Scientist: This site on a DUF4399 domain-containing protein from an Acidobacteriota bacterium combines hydrophobic strand residues with acidic loops. How can a nanobody cover the greasy surface while satisfying the polar groups around it?

The target sequence is: MAGLVLVPALAVFGCGGGGGGMEAEPEMADEPMEEEAPAPTGPPRVFFVAPLDGDQISSDHDVEVEFGAENYMISAIPEGFDPEADEPRADMGHYHLGVDTGCLPAGEIIPEGQGWVHFGDGSNVFTLQVEPAAYELTVQIGDDLHRTQEGLCETISIEVADGI

The starting nanobody is: EVQLVESGGGLVQAGGSLRLFCAASGFIFSLVDMAWLRQAPGKRREWVALITSGGITDYADSVKDRFTISRDNAKNTVSLQMNSLKPEDTAIYFCARQITPRAYLWGQGTQVTVSS

Predicted structure:
Amino acid sequence: MAGLVLVPALAVFGCGGGGGGMEAEPEMADEPMEEEAPAPTGPPRVFFVAPLDGDQISSDHDVEVEFGAENYMISAIPEGFDPEADEPRADMGHYHLGVDTGCLPAGEIIPEGQGWVHFGDGSNVFTLQVEPAAYELTVQIGDDLHRTQEGLCETISIEVADGI
Amino acid sequence: EVQLVESGGGLVQAGGSLRLFCAASGFIFSLVDMAWLRQAPGKRREWVALITSGGITDYADSVKDRFTISRDNAKNTVSLQMNSLKPEDTAIYFCARQITPRAYLWGQGTQVTVSS
Repeated sequence: MAGLVLVPALAVFGCGGGGGGMEAEPEMADEPMEEEAPAPTGPPRVFFVAPLDGDQISSDHDVEVEFGAENYMISAIPEGFDPEADEPRADMGHYHLGVDTGCLPAGEIIPEGQGWVHFGDGSNVFTLQVEPAAYELTVQIGDDLHRTQEGLCETISIEVADGI
Repeated sequence: EVQLVESGGGLVQAGGSLRLFCAASGFIFSLVDMAWLRQAPGKRREWVALITSGGITDYADSVKDRFTISRDNAKNTVSLQMNSLKPEDTAIYFCARQITPRAYLWGQGTQVTVSS
């Protein structure tokens, strides 16, 4: 496993008697390299692993929710991310759950509240506590600023009922 | 990770007062609606009080004018001041984040016992 990437900086120093130039030292990472991920194949998508569209769930239990993604990197918001100063990272984001909401258009900021729960820690599981009723559940990806992406949303319908 | 931690419960004589507290974390507290629910022995969990992100309050009829919900967005806390307590107020009280009118996330609860 000799695949090498990741010299994060190259520095070269000149030893000079009078000029002063800027120089940088080469840096070599001595750590083992992580294996490179295969190139993405196919369109990115996000979906519910559970519940499934049309599921009927007993009101005796909370609703166990699990999200999944294909061809898209799920990653927690970096510690210390400054939404006023930092740019969101490209090609990665995190899950958002909408309860009785539909998919938001691309480029919108997913609200905190108004039926939305943010999974900015990168988690993909959630226990939802609801009264008996029919619900629409939405999973949607937002970047580090909670901004939606084209095509990264799914809405399902479920029923939570007494006596089943 | 969303967390709601209640405190301030205990035993109190009828006519007395208690103040419950809820510490919230894992979301932008100032942007969400918060509530208190309660569950008395042998009864279903019932809604008690709501405070919106904008500070608008609402109460169940059984507690109106005796209970006051408030929030402190600087400390990420919700409080419930309970005055003129009655034995029928005996319950486990739950702090909750309202996701929708029918969907909540609530904490583990704190016991309030009102003796006659």

Colleague: Every structure and effect on binding here comes from computation rather than experiment. The starting binder meets the target mainly through its CDR3 loop, with further contacts from CDR1 and the framework. Numbering is sequential along each chain, not an antibody scheme. Each variant is made from, and compared with, the best design so far, the incumbent.

Scientist: What does methionine in place of Tyr104 do in CDR3?

Colleague: It is predicted to diminish binding, so the starting design stays. Both residues make a backbone hydrogen bond with the target's Gln129, so the contacts don't explain the loss. The aromatic ring may help support the loop's shape.

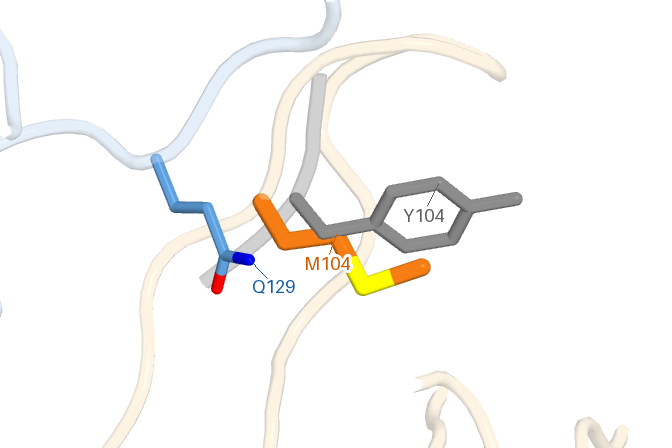
Methionine (orange) in place of the binder's Tyr104 (gray), with the target's Gln129 in blue. Here and below, any dashes link polar atoms that lie close in one sampled model; some don't hold up in repeat predictions, and the text doesn't count them.

Scientist: And lysine in place of Arg102, in the same loop?

Colleague: That variant is expected to be a stronger binder and becomes the incumbent. Lysine keeps the backbone hydrogen bonds and packing with the target's Glu131 and Tyr135. It gives up arginine's salt bridge to Asp100, contact with Ala133 and hydrogen bond to Ala134, while the binder's Glu1 now lies near the target's like-charged Asp121. None of that obviously accounts for a gain.

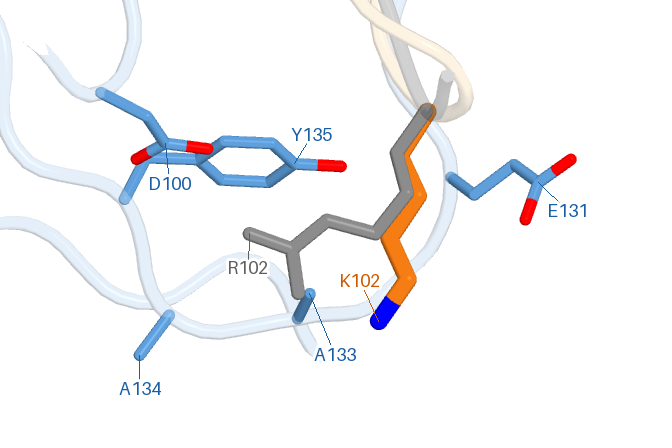
Lysine in place of Arg102, with the target's Asp100, Glu131, Ala133, Ala134 and Tyr135.

Scientist: What about threonine in place of Arg97, at the start of CDR3?

Colleague: Predicted binding diminishes sharply. Arginine forms a salt bridge with the target's Glu112 and a hydrogen bond to the backbone of Trp116. Threonine is short and uncharged, so it probably can do neither, but the variant cannot be placed reliably enough to tell. Arg97 stays.

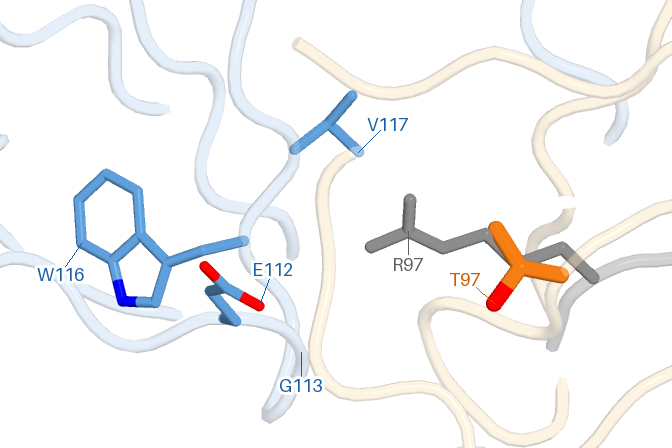
Threonine in place of Arg97, with the target's Glu112, Gly113, Trp116 and Val117.

Scientist: In CDR1, how does isoleucine in place of Leu31 fare?

Colleague: A weaker binder is expected, so leucine remains. Either side chain rests against the target's Glu112. However, the binder's Arg97 trades its salt bridge with that glutamate for a hydrogen bond to its backbone, and the binder's Glu1 loses its hydrogen bond to the target's Asp121. The altered shape may shift neighbouring contacts.

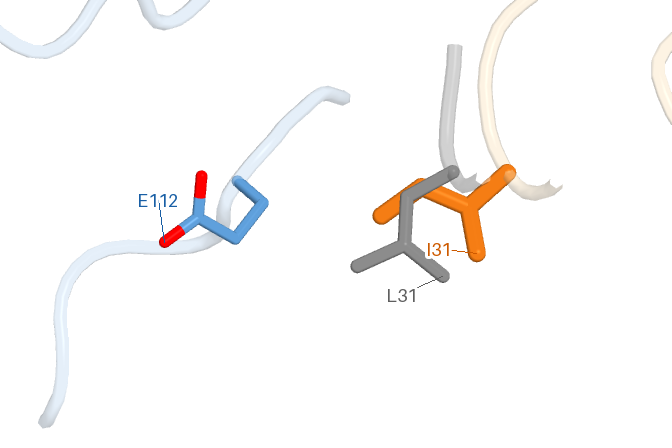
Isoleucine in place of Leu31, with the target's Glu112.

Scientist: Suppose CDR3 has serine in place of Thr100?

Colleague: Predicted binding is essentially unchanged, and the incumbent keeps threonine. Serine still touches the target's Val99, and the backbone of the binder's Ile28 gains a hydrogen bond to the target's Glu112. Threonine's extra methyl group appears dispensable.

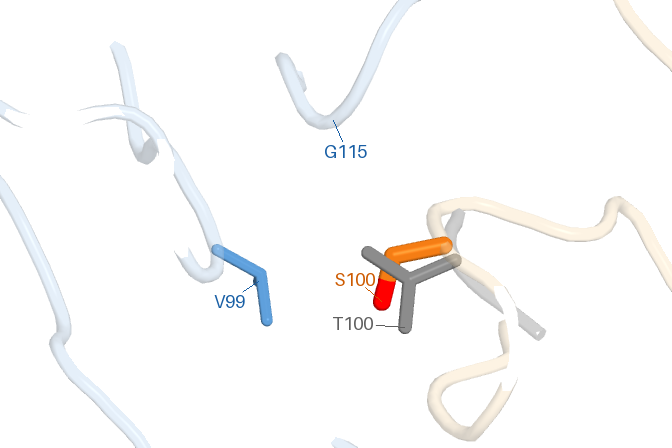
Serine in place of Thr100, with the target's Val99 and Gly115.

Scientist: What comes of isoleucine in place of Val32, in CDR1?

Colleague: It is expected to bind about as well, so valine stays. Valine only grazes the target's Glu112 and Gly113, whereas the larger isoleucine sits against Glu112. The binder's Ile28 gains a backbone hydrogen bond to that glutamate, while Arg97 loses its salt bridge. These changes may offset each other, or the salt bridge alone may matter little.

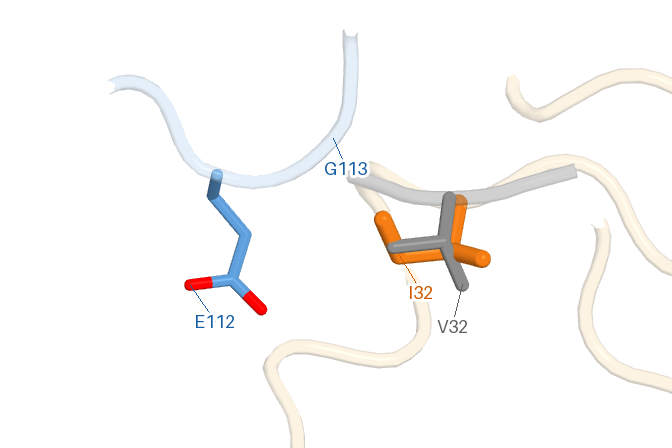
Isoleucine in place of Val32, with the target's Glu112 and Gly113.

Scientist: Back in CDR3, what about tyrosine in place of Lys102?

Colleague: This mutation is predicted to diminish binding greatly, and lysine is retained. Tyrosine makes the same backbone hydrogen bonds and packing with the target's Glu131 and Tyr135, leaving the drop unexplained by contacts. Perhaps this acidic neighbourhood suits a flexible, positive side chain better than a bulky neutral ring.

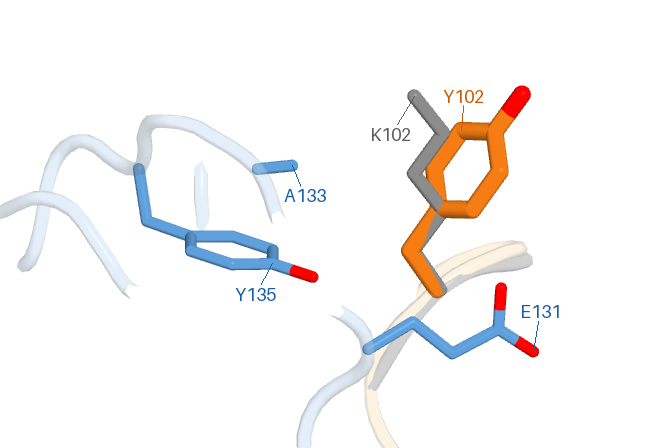
Tyrosine in place of Lys102, with the target's Glu131, Ala133 and Tyr135.

Scientist: And asparagine in place of Phe27, in CDR1?

Colleague: The variant is expected to be a much weaker binder and is set aside. Phenylalanine hardly reaches the target's Glu112, and asparagine has no lasting contact at all. Yet the binder's Glu1 loses its hydrogen bond to the target's Asp121, and its Arg97 loses the salt bridge to Glu112. The ring plausibly braces CDR1 from within, positioning other residues.

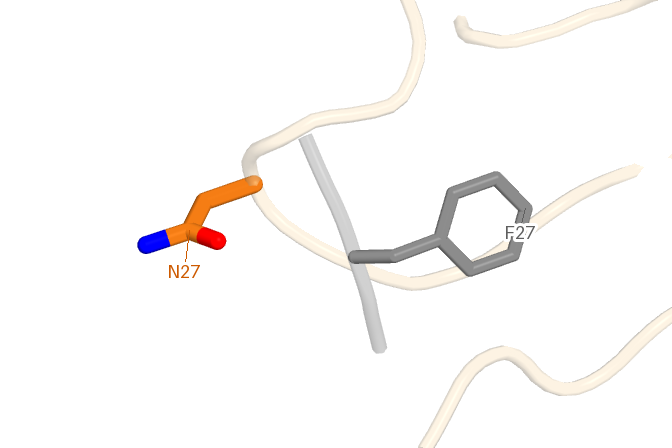
Asparagine in place of Phe27, with the old binder laid onto the new pose and no target residue near enough to draw.

Scientist: How about valine in place of Leu31?

Colleague: No real change in binding is predicted, and leucine stays. The smaller valine still lies against the target's Glu112, with the surrounding contacts intact. Since valine and isoleucine both branch next to the backbone, that branching alone cannot explain isoleucine's result.

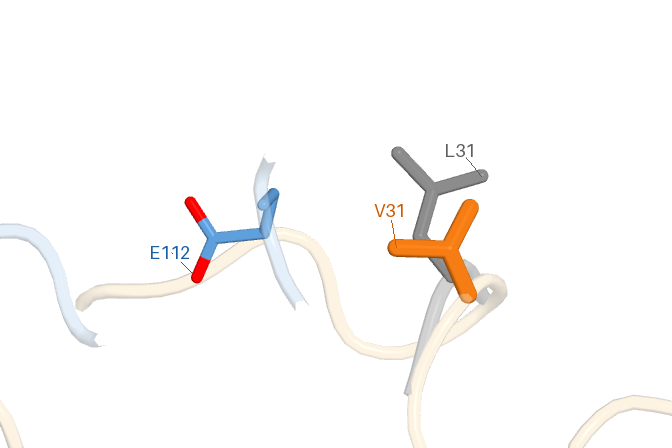
Valine in place of Leu31, with the target's Glu112.

Scientist: What does phenylalanine in place of Leu105 do, at the end of CDR3?

Colleague: It is predicted to boost binding, so the new incumbent carries Phe105 along with Lys102. Both leucine and phenylalanine lean on the target's Phe126, a strand residue. The partner is the same, but a broad aromatic ring may fit against it more fully than leucine does.

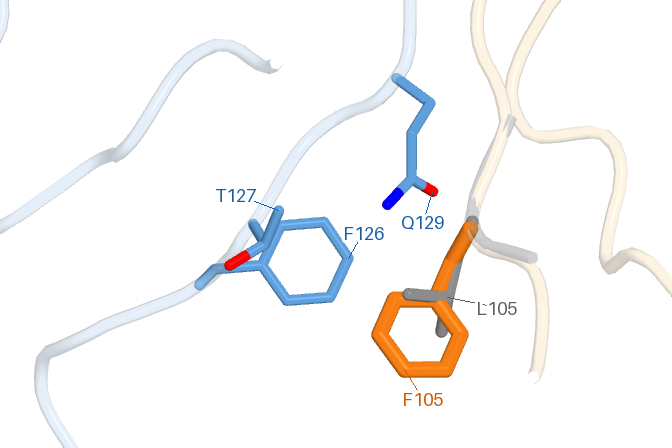
Phenylalanine in place of Leu105, with the target's Phe126, Thr127 and Gln129.

Scientist: With Phe105 present, what happens with arginine in place of Lys102?

Colleague: Predicted binding holds level, so lysine carries forward. Arginine recovers its salt bridge to the target's Asp100, its contact with Ala133 and its hydrogen bond to the Ala134 backbone, without net benefit. Lysine's earlier advantage may therefore depend on the rest of the sequence. Extra polar contacts need not pay, because forming them means shedding water.

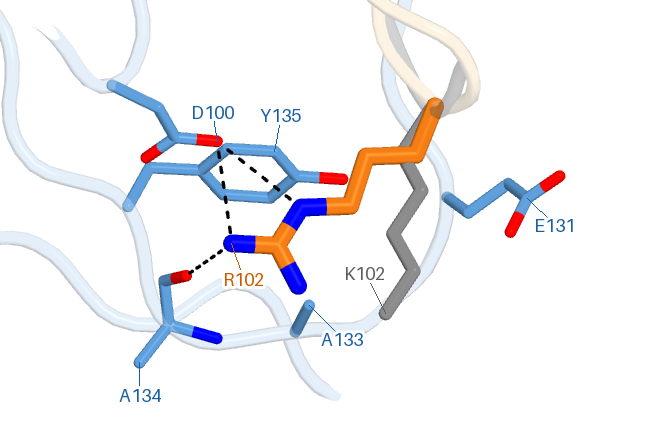
Arginine in place of Lys102, with the target's Asp100, Glu131, Ala133, Ala134 and Tyr135.

Scientist: And lysine in place of Arg97?

Colleague: A far weaker binder is expected, and arginine remains. Lysine preserves the salt bridge with the target's Glu112 but loses the hydrogen bond to the Trp116 backbone. Together with the threonine variant, this suggests that charge is not enough: arginine's broad guanidinium group can engage both partners at once.

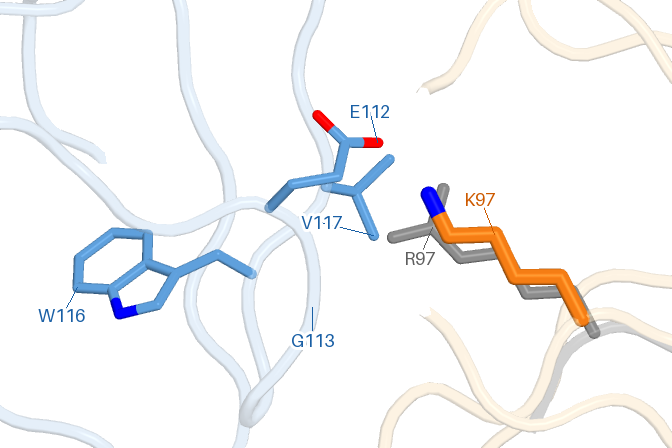
Lysine in place of Arg97, with the target's Glu112, Gly113, Trp116 and Val117.

Scientist: What is the effect of threonine in place of Tyr104?

Colleague: Binding is predicted to diminish steeply, so tyrosine stays. As with methionine, the backbone hydrogen bond to the target's Gln129 survives, and the contacts offer no explanation. Both replacements remove the ring, which fits a structural role that small threonine fills even less well than methionine.

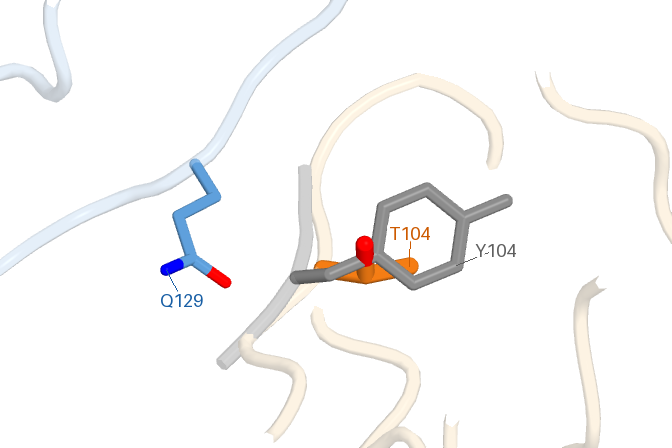
Threonine in place of Tyr104, with the target's Gln129.

Scientist: How does glutamate in place of Lys102 compare?

Colleague: It is expected to be a weaker binder and is not kept. Glutamate still touches the target's Glu131 and Tyr135 and pairs with the Glu131 backbone, but its backbone hydrogen bond to Tyr135 is gone. Repulsion from nearby acidic residues may contribute, although neutral tyrosine's larger drop suggests that shape matters too.

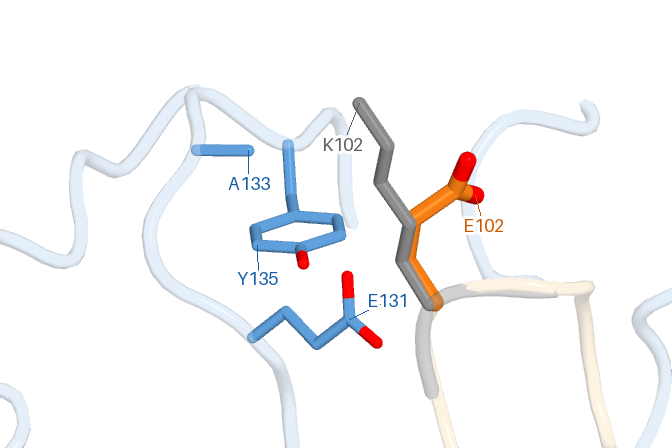
Glutamate in place of Lys102, with the target's Glu131, Ala133 and Tyr135.

Scientist: Next door in CDR3, what about asparagine in place of Pro101?

Colleague: The prediction is for much the same binding, and proline stays. Either residue merely brushes the target's Glu131. This position seems to add little directly, and the loop apparently doesn't depend on proline's rigidity here.

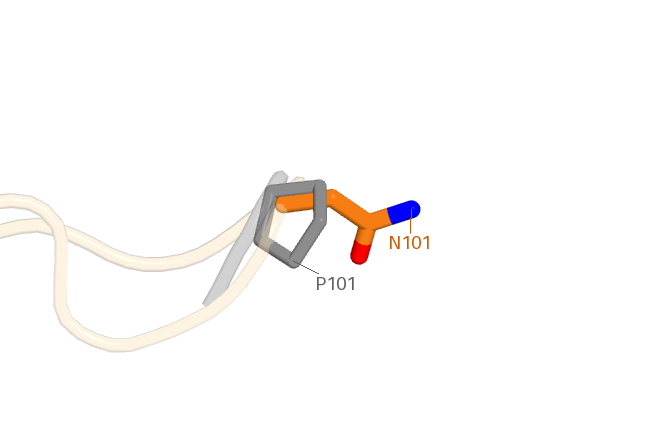
Asparagine in place of Pro101, with no target residue near enough to draw.

Scientist: And proline in place of Phe105?

Colleague: That mutation is predicted to diminish binding severely, so the incumbent stands. Phenylalanine lies against the target's Phe126, whereas the variant's placement is too uncertain to assign contacts. Proline removes the aromatic ring and restricts the backbone, and either could disturb this end of CDR3.

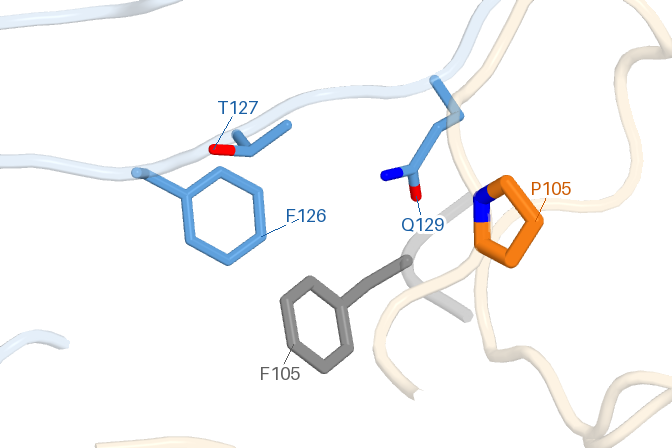
Proline in place of Phe105, with the variant laid onto the earlier design's pose beside the target's Phe126, Thr127 and Gln129.

Scientist: Which design is best overall?

Colleague: The one with lysine in place of Arg102 and phenylalanine in place of Leu105. It is expected to be a much stronger binder than the start, with moderate confidence in its modelled interface.

Its sequence is: EVQLVESGGGLVQAGGSLRLFCAASGFIFSLVDMAWLRQAPGKRREWVALITSGGITDYADSVKDRFTISRDNAKNTVSLQMNSLKPEDTAIYFCARQITPKAYFWGQGTQVTVSS

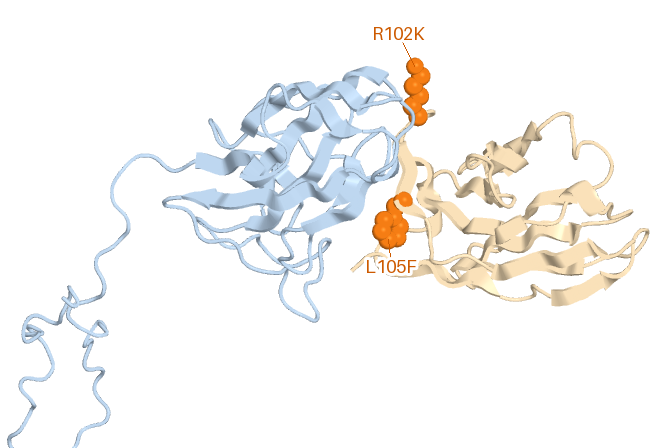
The whole final complex, with the target pale blue, the binder pale orange and the side chains of its Lys102 and Phe105 as orange spheres.

Scientist: So what does this target want from a binder?

Colleague: The predictions favor a CDR3 with arginine at 97, reaching the target's Glu112 and Trp116, and phenylalanine at 105, against its Phe126. They favor lysine or arginine at 102 and tyrosine at 104, where the binder's backbone pairs with the target's Glu131 and Gln129 respectively. In CDR1, they favor Phe27 and either leucine or valine at 31.

The binder's Ile99 also covers the target's hydrophobic Val99, Val117 and Phe126, while framework Arg44 and Trp106 meet the target's Asp162 and Gln129, though no variant tests those positions. Binder positions 32, 100 and 101 tolerate the mutations tried.

The predictions argue against lysine or threonine at 97, tyrosine or glutamate at 102, isoleucine at 31 and proline at 105. They also discourage removing the rings at 27 and 104, however little those side chains seem to touch the target.